Shaping a minibinder against an anti-sigma factor antagonist

Our target is an anti-sigma factor antagonist from Bacteroidota: MIDYFILNGETTTISLSGRLLSDNDLQAVSAEVEKLKNWKVILDLKDLSYINSSGIAFLVRILTRSRVNGGDTVICKVNSSLQKLFDITKMQDVFKIYDNQEDAIAHFK

Our starting binder is a 93-residue miniprotein: GKKFTKADIVKIFDDNEVDLKALSADEVKKVFVMVAKLKVQGEALDVTYEELVNDFISVFNDAKGEFGYDEDLTKKELREIFSEEAFKALRNN

Predicted structure:
């Protein structure tokens, strides 16, 4: 099960929490992503405890959607539960990853 | 045992609607290899590293036209992105 929160401002922050596993859970977040007006996107993963291949594909979809709309997508606050997985899978080769939201926001300046 | 299939690779696009044209050629290859890494870790794939390299290359290069991608992935590129050491680390976790 996944919970999400979207905060609109100078950037759009999408906070994901729980386990990013199910295509059904992703459909609600996808619907909100399709409504975005600001495509400077920050994925805050502080409370995300697990992610599988479908979840990765979903994050990549957000990246591609943001680029098509003239923006970009970055990640911040990868927690200790995910850090080893992100290191081994080399998530940093596709996404820019920041320790905090301030640095992620600065990416868009 | 379980091996990589064309469906494993194509699922990224059919289920998640990823627009590959918004990614560079290097990014596309890295995304697909990232999926492969997660399948090694999250599923009981019964393959050696050499079998994985051969299977993934064959399936990716056969499937790439279905998602509109026209650049071959080579074994050299795959080994650079997904080393044998990373494979062993993922298998043991």
């Amino acid at each position: 099960m996944i919970d999400y929160f979207i905060l609109n401002g100078e950037t759009t922050t999408i906070s994901l929490s729980g386990r990013l596993l199910s295509d059904n859970d992703l459909q609600a977040v996808s619907a909100e992503v399709e409504k975005l007006k600001n495509w400077k996107v920050i994925l805050d993963l502080k409370d995300l405890s697990y992610i599988n291949s479908s979840g990765i594909a979903f994050l990549v979809r957000i990246l591609t959607r943001s680029r098509v709309n003239g923006g970009d997508t970055v990640i911040c606050k990868v927690n200790s539960s995910l850090q080893k997985l992100f290191d081994i899978t080399k998530m940093q080769d596709v996404f820019k990853i920041y320790d905090n939201q301030e640095d992620a926001i600065a990416h868009f300046k | 045992g379980k091996k990589f299939t064309k469906a494993d690779i194509v699922k990224i696009f059919d289920d998640n609607e990823v627009d590959l044209k918004a990614l560079s050629a290097d990014e596309v290859k890295k995304v697909f290899v990232m999926v492969a890494k997660l399948k090694v870790q999250g599923e009981a794939l019964d393959v050696t590293y050499e079998e994985l390299v051969n299977d993934f290359i064959s399936v990716f290069n056969d499937a790439k036209g279905e998602f509109g991608y026209d650049e071959d992935l080579t074994k050299k590129e795959l080994r650079e992105i997904f080393s044998e050491e990373a494979f062993k680390a993922l298998r043991n976790n």

The site is largely helical. Target I56, V60, L85, T89, M91 and V94 form a mostly nonpolar surface, bordered by R61, R65 and R67. The binder rests its second helix here, while the preceding loop reaches toward those arginines.

Every structure and binding outcome here is a computed estimate, and none has been measured. Edits always refer to the binder, and each variant is compared with the parent sequence, meaning the best design so far.

The E27->Y variant shows far poorer predicted binding. Binder E27 forms a salt bridge with target R67, which neutral tyrosine cannot replace. That loss may be the cause, though the variant has no reliable pose to inspect.

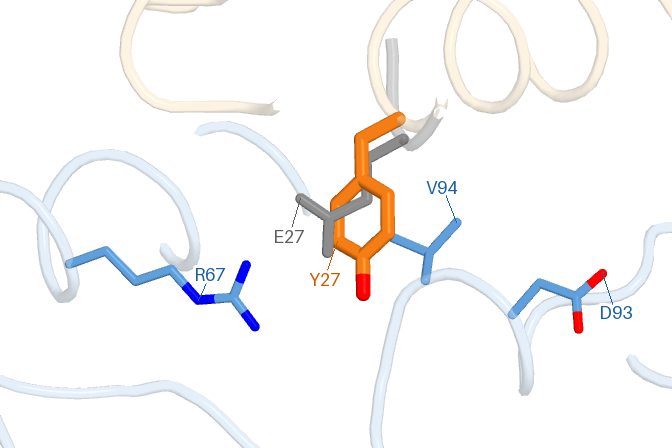
E27->Y near target R67, D93 and V94, with the old side chain gray, the new one orange and target residues blue. Only one of the repeated predictions is pictured each time, with dashes for its possible hydrogen bonds; the text goes by what most predictions agree on, which may be fewer bonds.

With D19->Y in place, the binder is predicted to roughly match the parent sequence. The aspartate only grazes target T64 and V68, whereas the ring lies against both and against R65. More contact need not mean a better design.

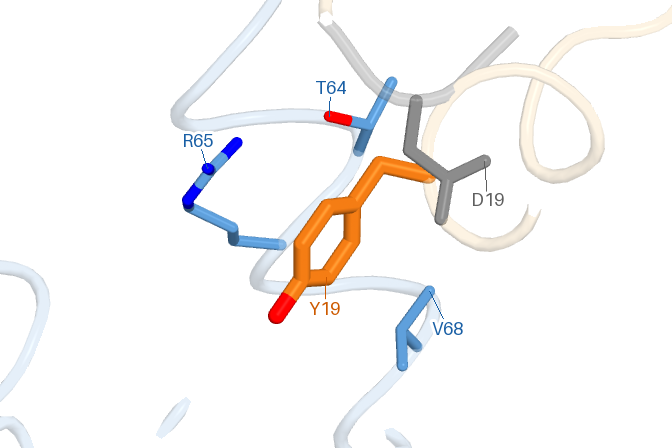
D19->Y beside target T64, R65 and V68.

Consider I12->W, D15->E, N16->H and L90->H together. Relative to the parent sequence, predicted affinity is lowered. In the parent, binder N16 meets target A57 and binder L90 meets target I88. The variant cannot be placed with confidence, and no single edit can be blamed.

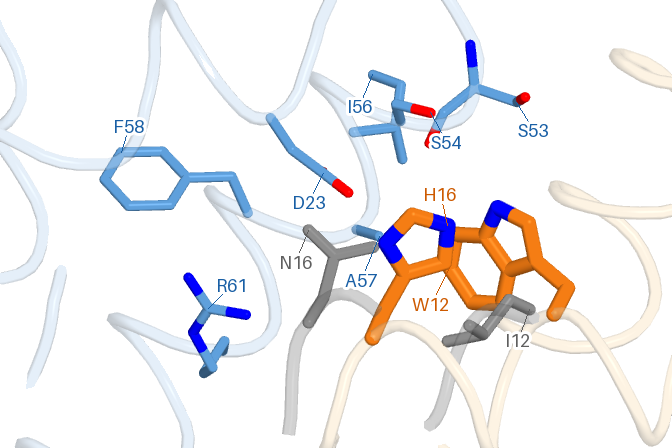
N16->H and I12->W near target D23, S53, A57 and R61.

The variant with D19->E, E27->K, V31->Y and M34->A shows far poorer modelled binding. Its pose is uncertain, but the chemistry suggests reasons. Lysine brings a positive charge toward target R67, tyrosine may crowd target V60 and V94, and alanine lacks methionine's reach to target I56, T89 and M91.

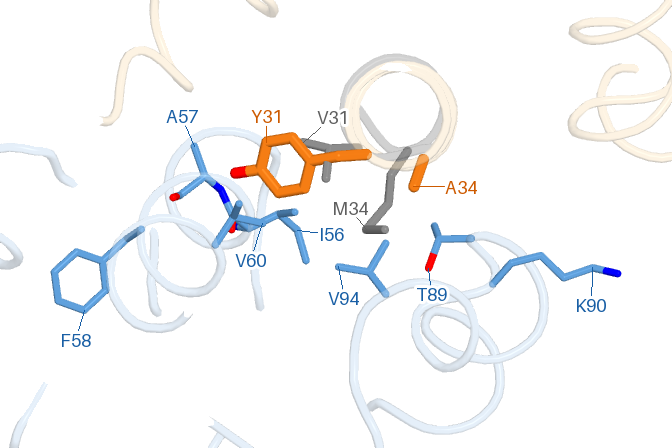
M34->A and V31->Y, superimposed on the parent's pose, near target I56, V60, T89 and V94.

With K37->M in place, the binder is predicted to outperform the parent sequence. Lysine hydrogen-bonds to the backbone of target I88 and T89, while methionine gives up those bonds and nestles against both residues. A long, uncharged side chain probably costs less to bury here. We carry this edit forward.

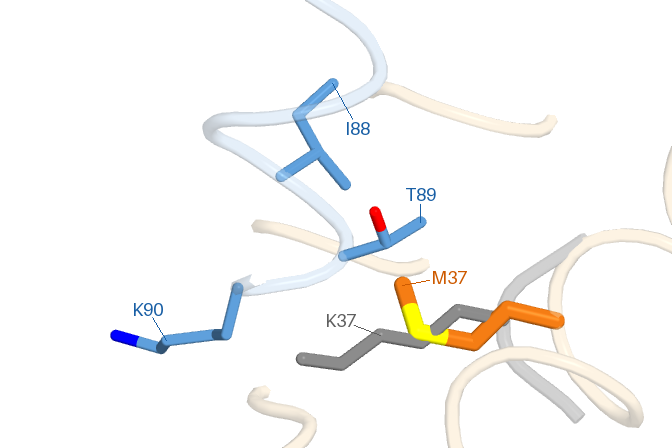
K37->M beside target I88, T89 and K90.

Consider I81->W. Predicted affinity is neither raised nor lowered appreciably. Both side chains merely skim target K90, so the extra bulk finds little to engage.

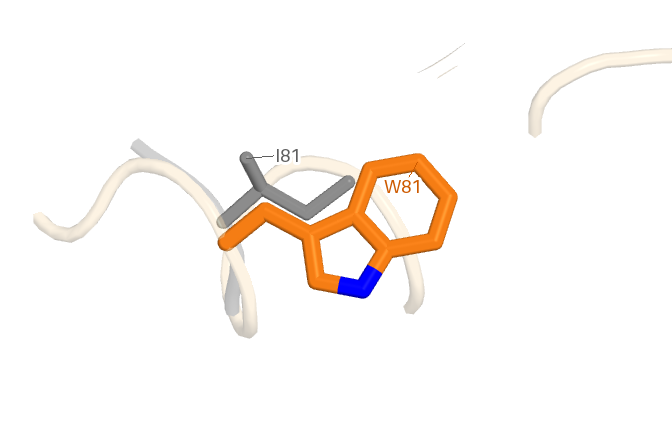
I81->W, with no target residue near enough to draw.

The variant with A22->S, K30->R, K39->G and Q41->W shows far poorer predicted binding. In the parent, binder A22 touches target T64 and hydrogen-bonds through backbone to R67, and binder K30 pairs with target D93. Glycine might weaken the second helix, but without a dependable pose the cause stays open.

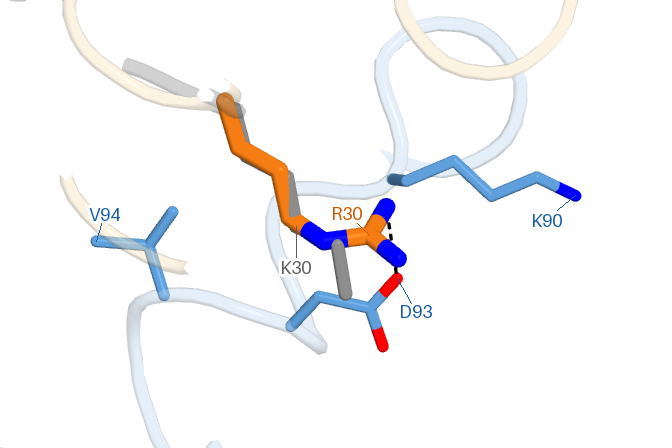
K30->R near target K90, D93 and V94.

With M34->Q, V35->S, M37->V and G42->W in place, the binder is expected to underperform the parent sequence. Glutamine gains hydrogen bonds to the backbone of target T89 and K90 but loses I56 and V94. Valine at binder position 37 hardly reaches target T89. Thinner nonpolar packing is a plausible explanation, though the edits are not separated.

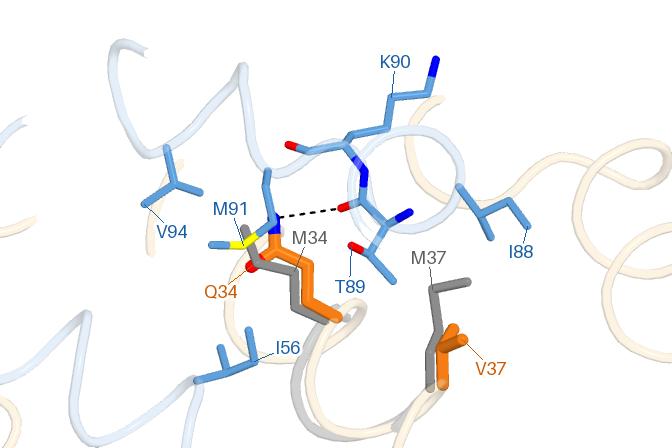
M34->Q and M37->V near target I56, I88, T89, M91 and V94.

Consider I12->Y. Relative to the parent sequence, computed affinity is lowered. Isoleucine rests on target S53; tyrosine keeps that contact, adds A57 and hydrogen-bonds to the backbone of S53 and S54. These contacts do not explain the decline.

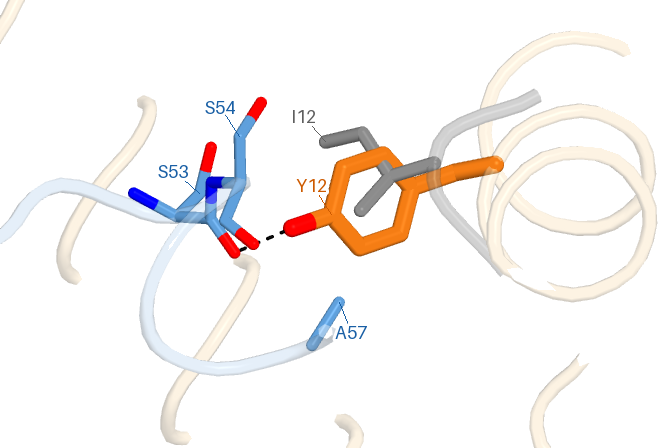
I12->Y beside target S53, S54 and A57.

The variant with I12->H, E17->R, V18->L and V35->H shows poorer predicted binding. Histidine at binder position 12 shifts from target S53 to A57, and the leucine trades target A57 for V60. Arginine abolishes the salt bridge to target R61, a likely contributor among the combined edits.

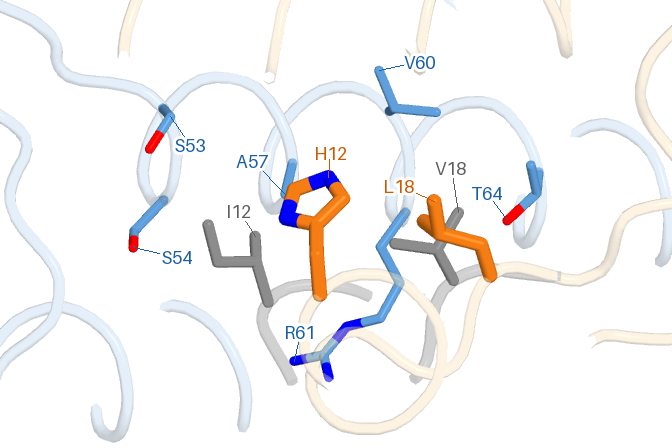
V18->L and I12->H near target S53, A57, V60 and R61.

With V18->M in place, the binder is predicted to be about level with the parent sequence. Valine touches target A57 and R61, and methionine touches A57 and V60, apparently an even exchange.

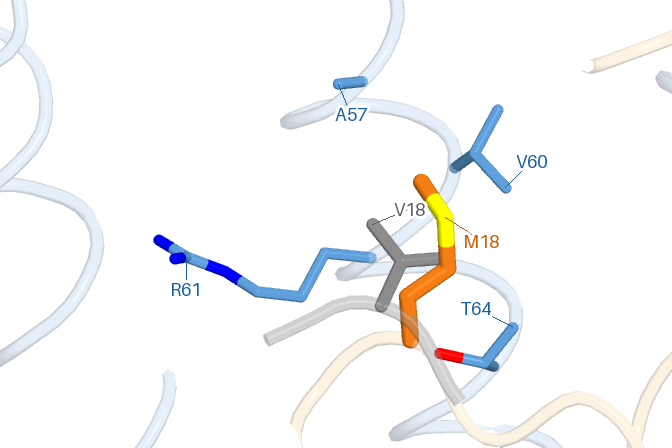
V18->M near target A57, V60, R61 and T64.

Consider K30->A. Modelled affinity is essentially unmoved. The salt bridge to target D93 disappears, and alanine only brushes D93 and V94. This charge pair seems dispensable, perhaps because water competes for it.

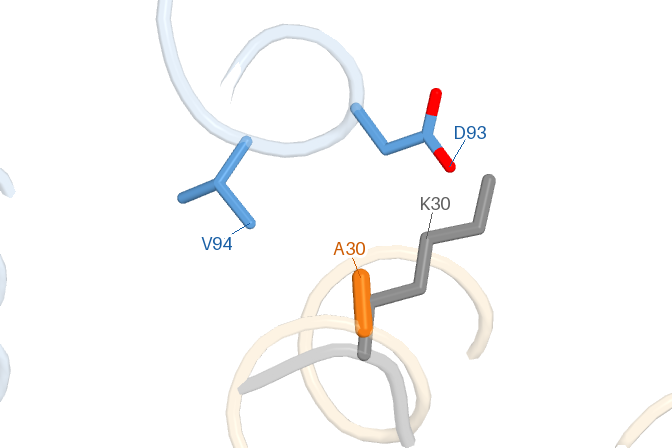
K30->A beside target D93 and V94.

The variant with N16->D, K39->D, G65->D and E66->D shows about the same predicted binding. Binder position 16 leaves target A57, while position 39 gains a hydrogen bond to target S53. The other edits make no lasting contact. The effects may be small, or they may cancel.

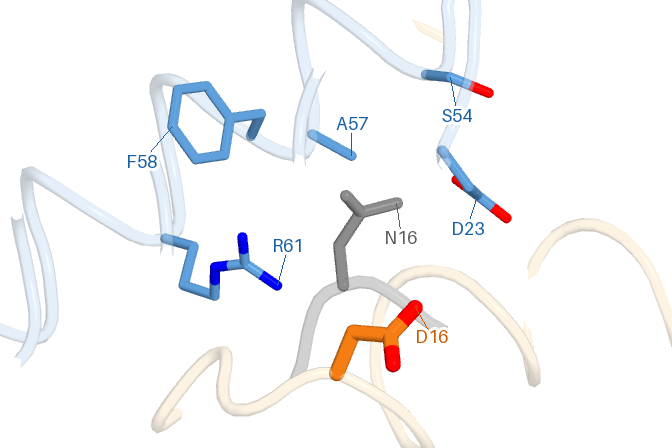
N16->D near target D23, A57 and R61.

With V18->W in place, the binder is predicted to outperform the parent sequence. Tryptophan keeps valine's contacts with target A57 and R61, adds V60 and hydrogen-bonds to the A57 backbone. Next door, binder D19 gains a backbone hydrogen bond to target T64 and a salt bridge to R65. The whole loop may be better seated, and we keep the edit.

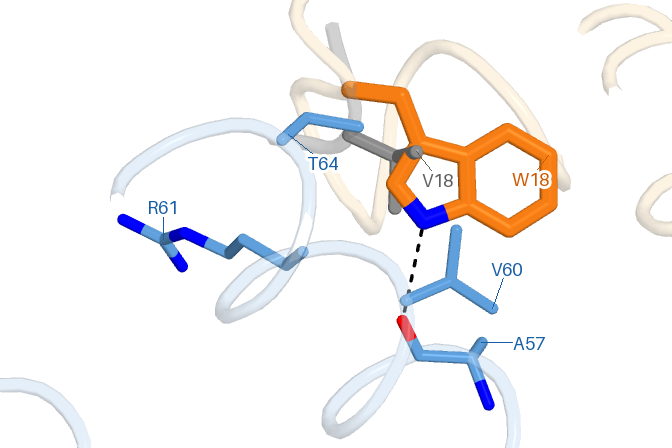
V18->W beside target A57, V60, R61 and T64.

Consider D19->F, M34->I, L78->F and S83->D. Relative to the parent sequence, predicted affinity is sharply lowered. Phenylalanine at binder position 19 loses the hydrogen bond to target T64 and the bridge to R65. The shorter, branched isoleucine keeps target T89 but lets go of I56 and M91. Either loss could matter, and a new salt bridge from binder D83 to target K90 evidently does not compensate.

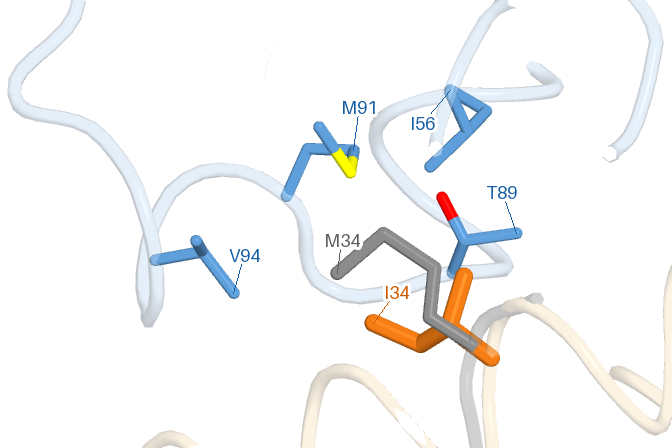
M34->I near target I56, T89, M91 and V94.

The variant with W18->V, D26->E, L38->W and K39->I shows better predicted binding. Leucine at binder position 38 touches target S53, I56, L85 and T89; tryptophan keeps these, extends to I51 and F86, and hydrogen-bonds to T89. Isoleucine settles against target S53, which lysine only grazed, and binder E26 makes no persistent contact. The return to valine gives up the hydrogen bond to target A57, and binder D19 loses its bonds to target T64 and R65. The whole set is carried forward.

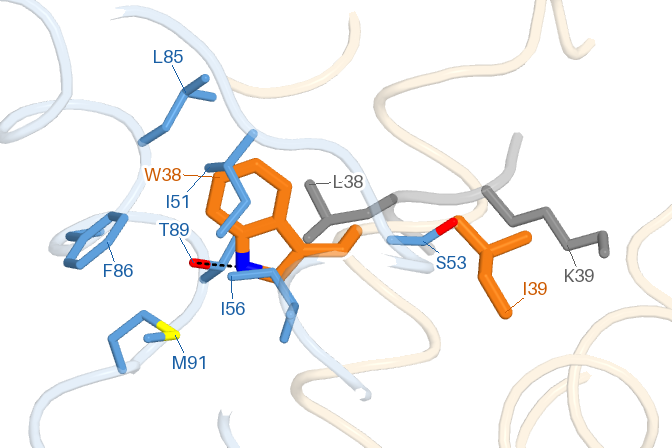
L38->W and K39->I near target I51, S53, I56, L85, F86 and T89.

With W38->L in place, the binder is expected to underperform the parent sequence. Leucine picks up target N52 but loses I51, F86 and T89, including the hydrogen bond. This lone edit shows that the tryptophan contributes to the prediction, probably by filling the hollow more completely, so we retain it.

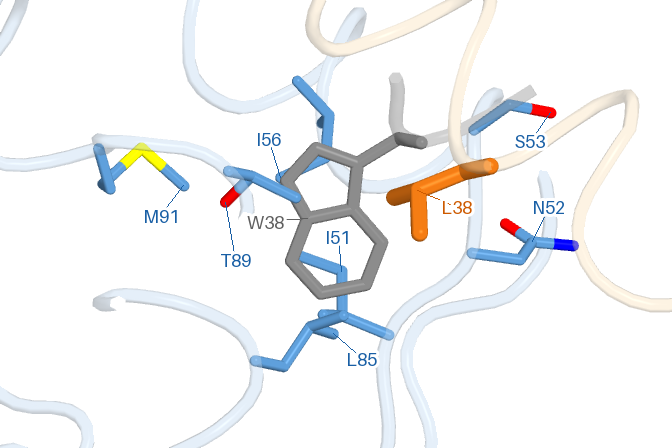
W38->L near target I51, N52, I56, L85 and T89.

The best design overall differs from the start by D26->E, K37->M, L38->W and K39->I. It is predicted to bind far better, with a confidently modelled interface. Here is its sequence: GKKFTKADIVKIFDDNEVDLKALSAEEVKKVFVMVAMWIVQGEALDVTYEELVNDFISVFNDAKGEFGYDEDLTKKELREIFSEEAFKALRNN

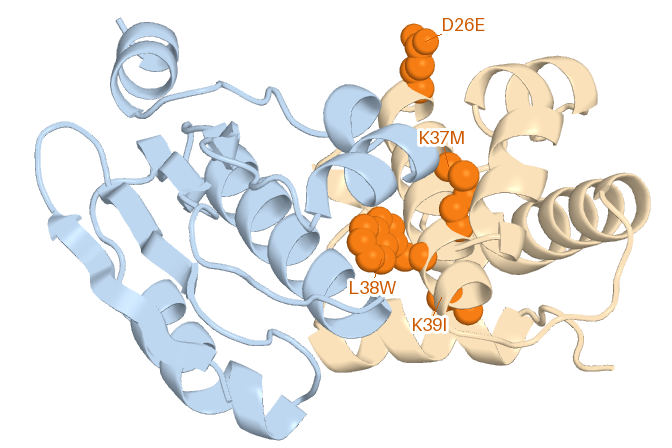
The final complex, with the target pale blue, the binder pale orange and side chains that differ from the start as orange spheres.

So what does this target want? The predictions favor a nonpolar face on the binder's second helix. At position 38 they favor tryptophan, whose ring spans target I51, I56, L85 and F86 and bonds to T89. At position 37 they favor methionine against target T89. Binder V31 and M34 cover target I56, V60, M91 and V94, and every variant replacing M34 fares worse, although always alongside other edits. Binder I39 suits target S53, but its own contribution is untested.

Along the target's arginines, the predictions favor keeping acidic binder residues: E27 opposite R67 and, less certainly, E17 opposite R61 and R65. Binder position 18 accepts several nonpolar side chains against target A57 and V60. Tryptophan helps as a lone edit, yet the best design has valine.

The predictions argue against aromatic residues at binder position 12, positive charges facing the arginines, and shorter or more polar replacements for the methionines. Added bulk at binder positions 19 and 81 brings no predicted gain alone. Extra contacts appear to pay best where a side chain fits the target's nonpolar surface.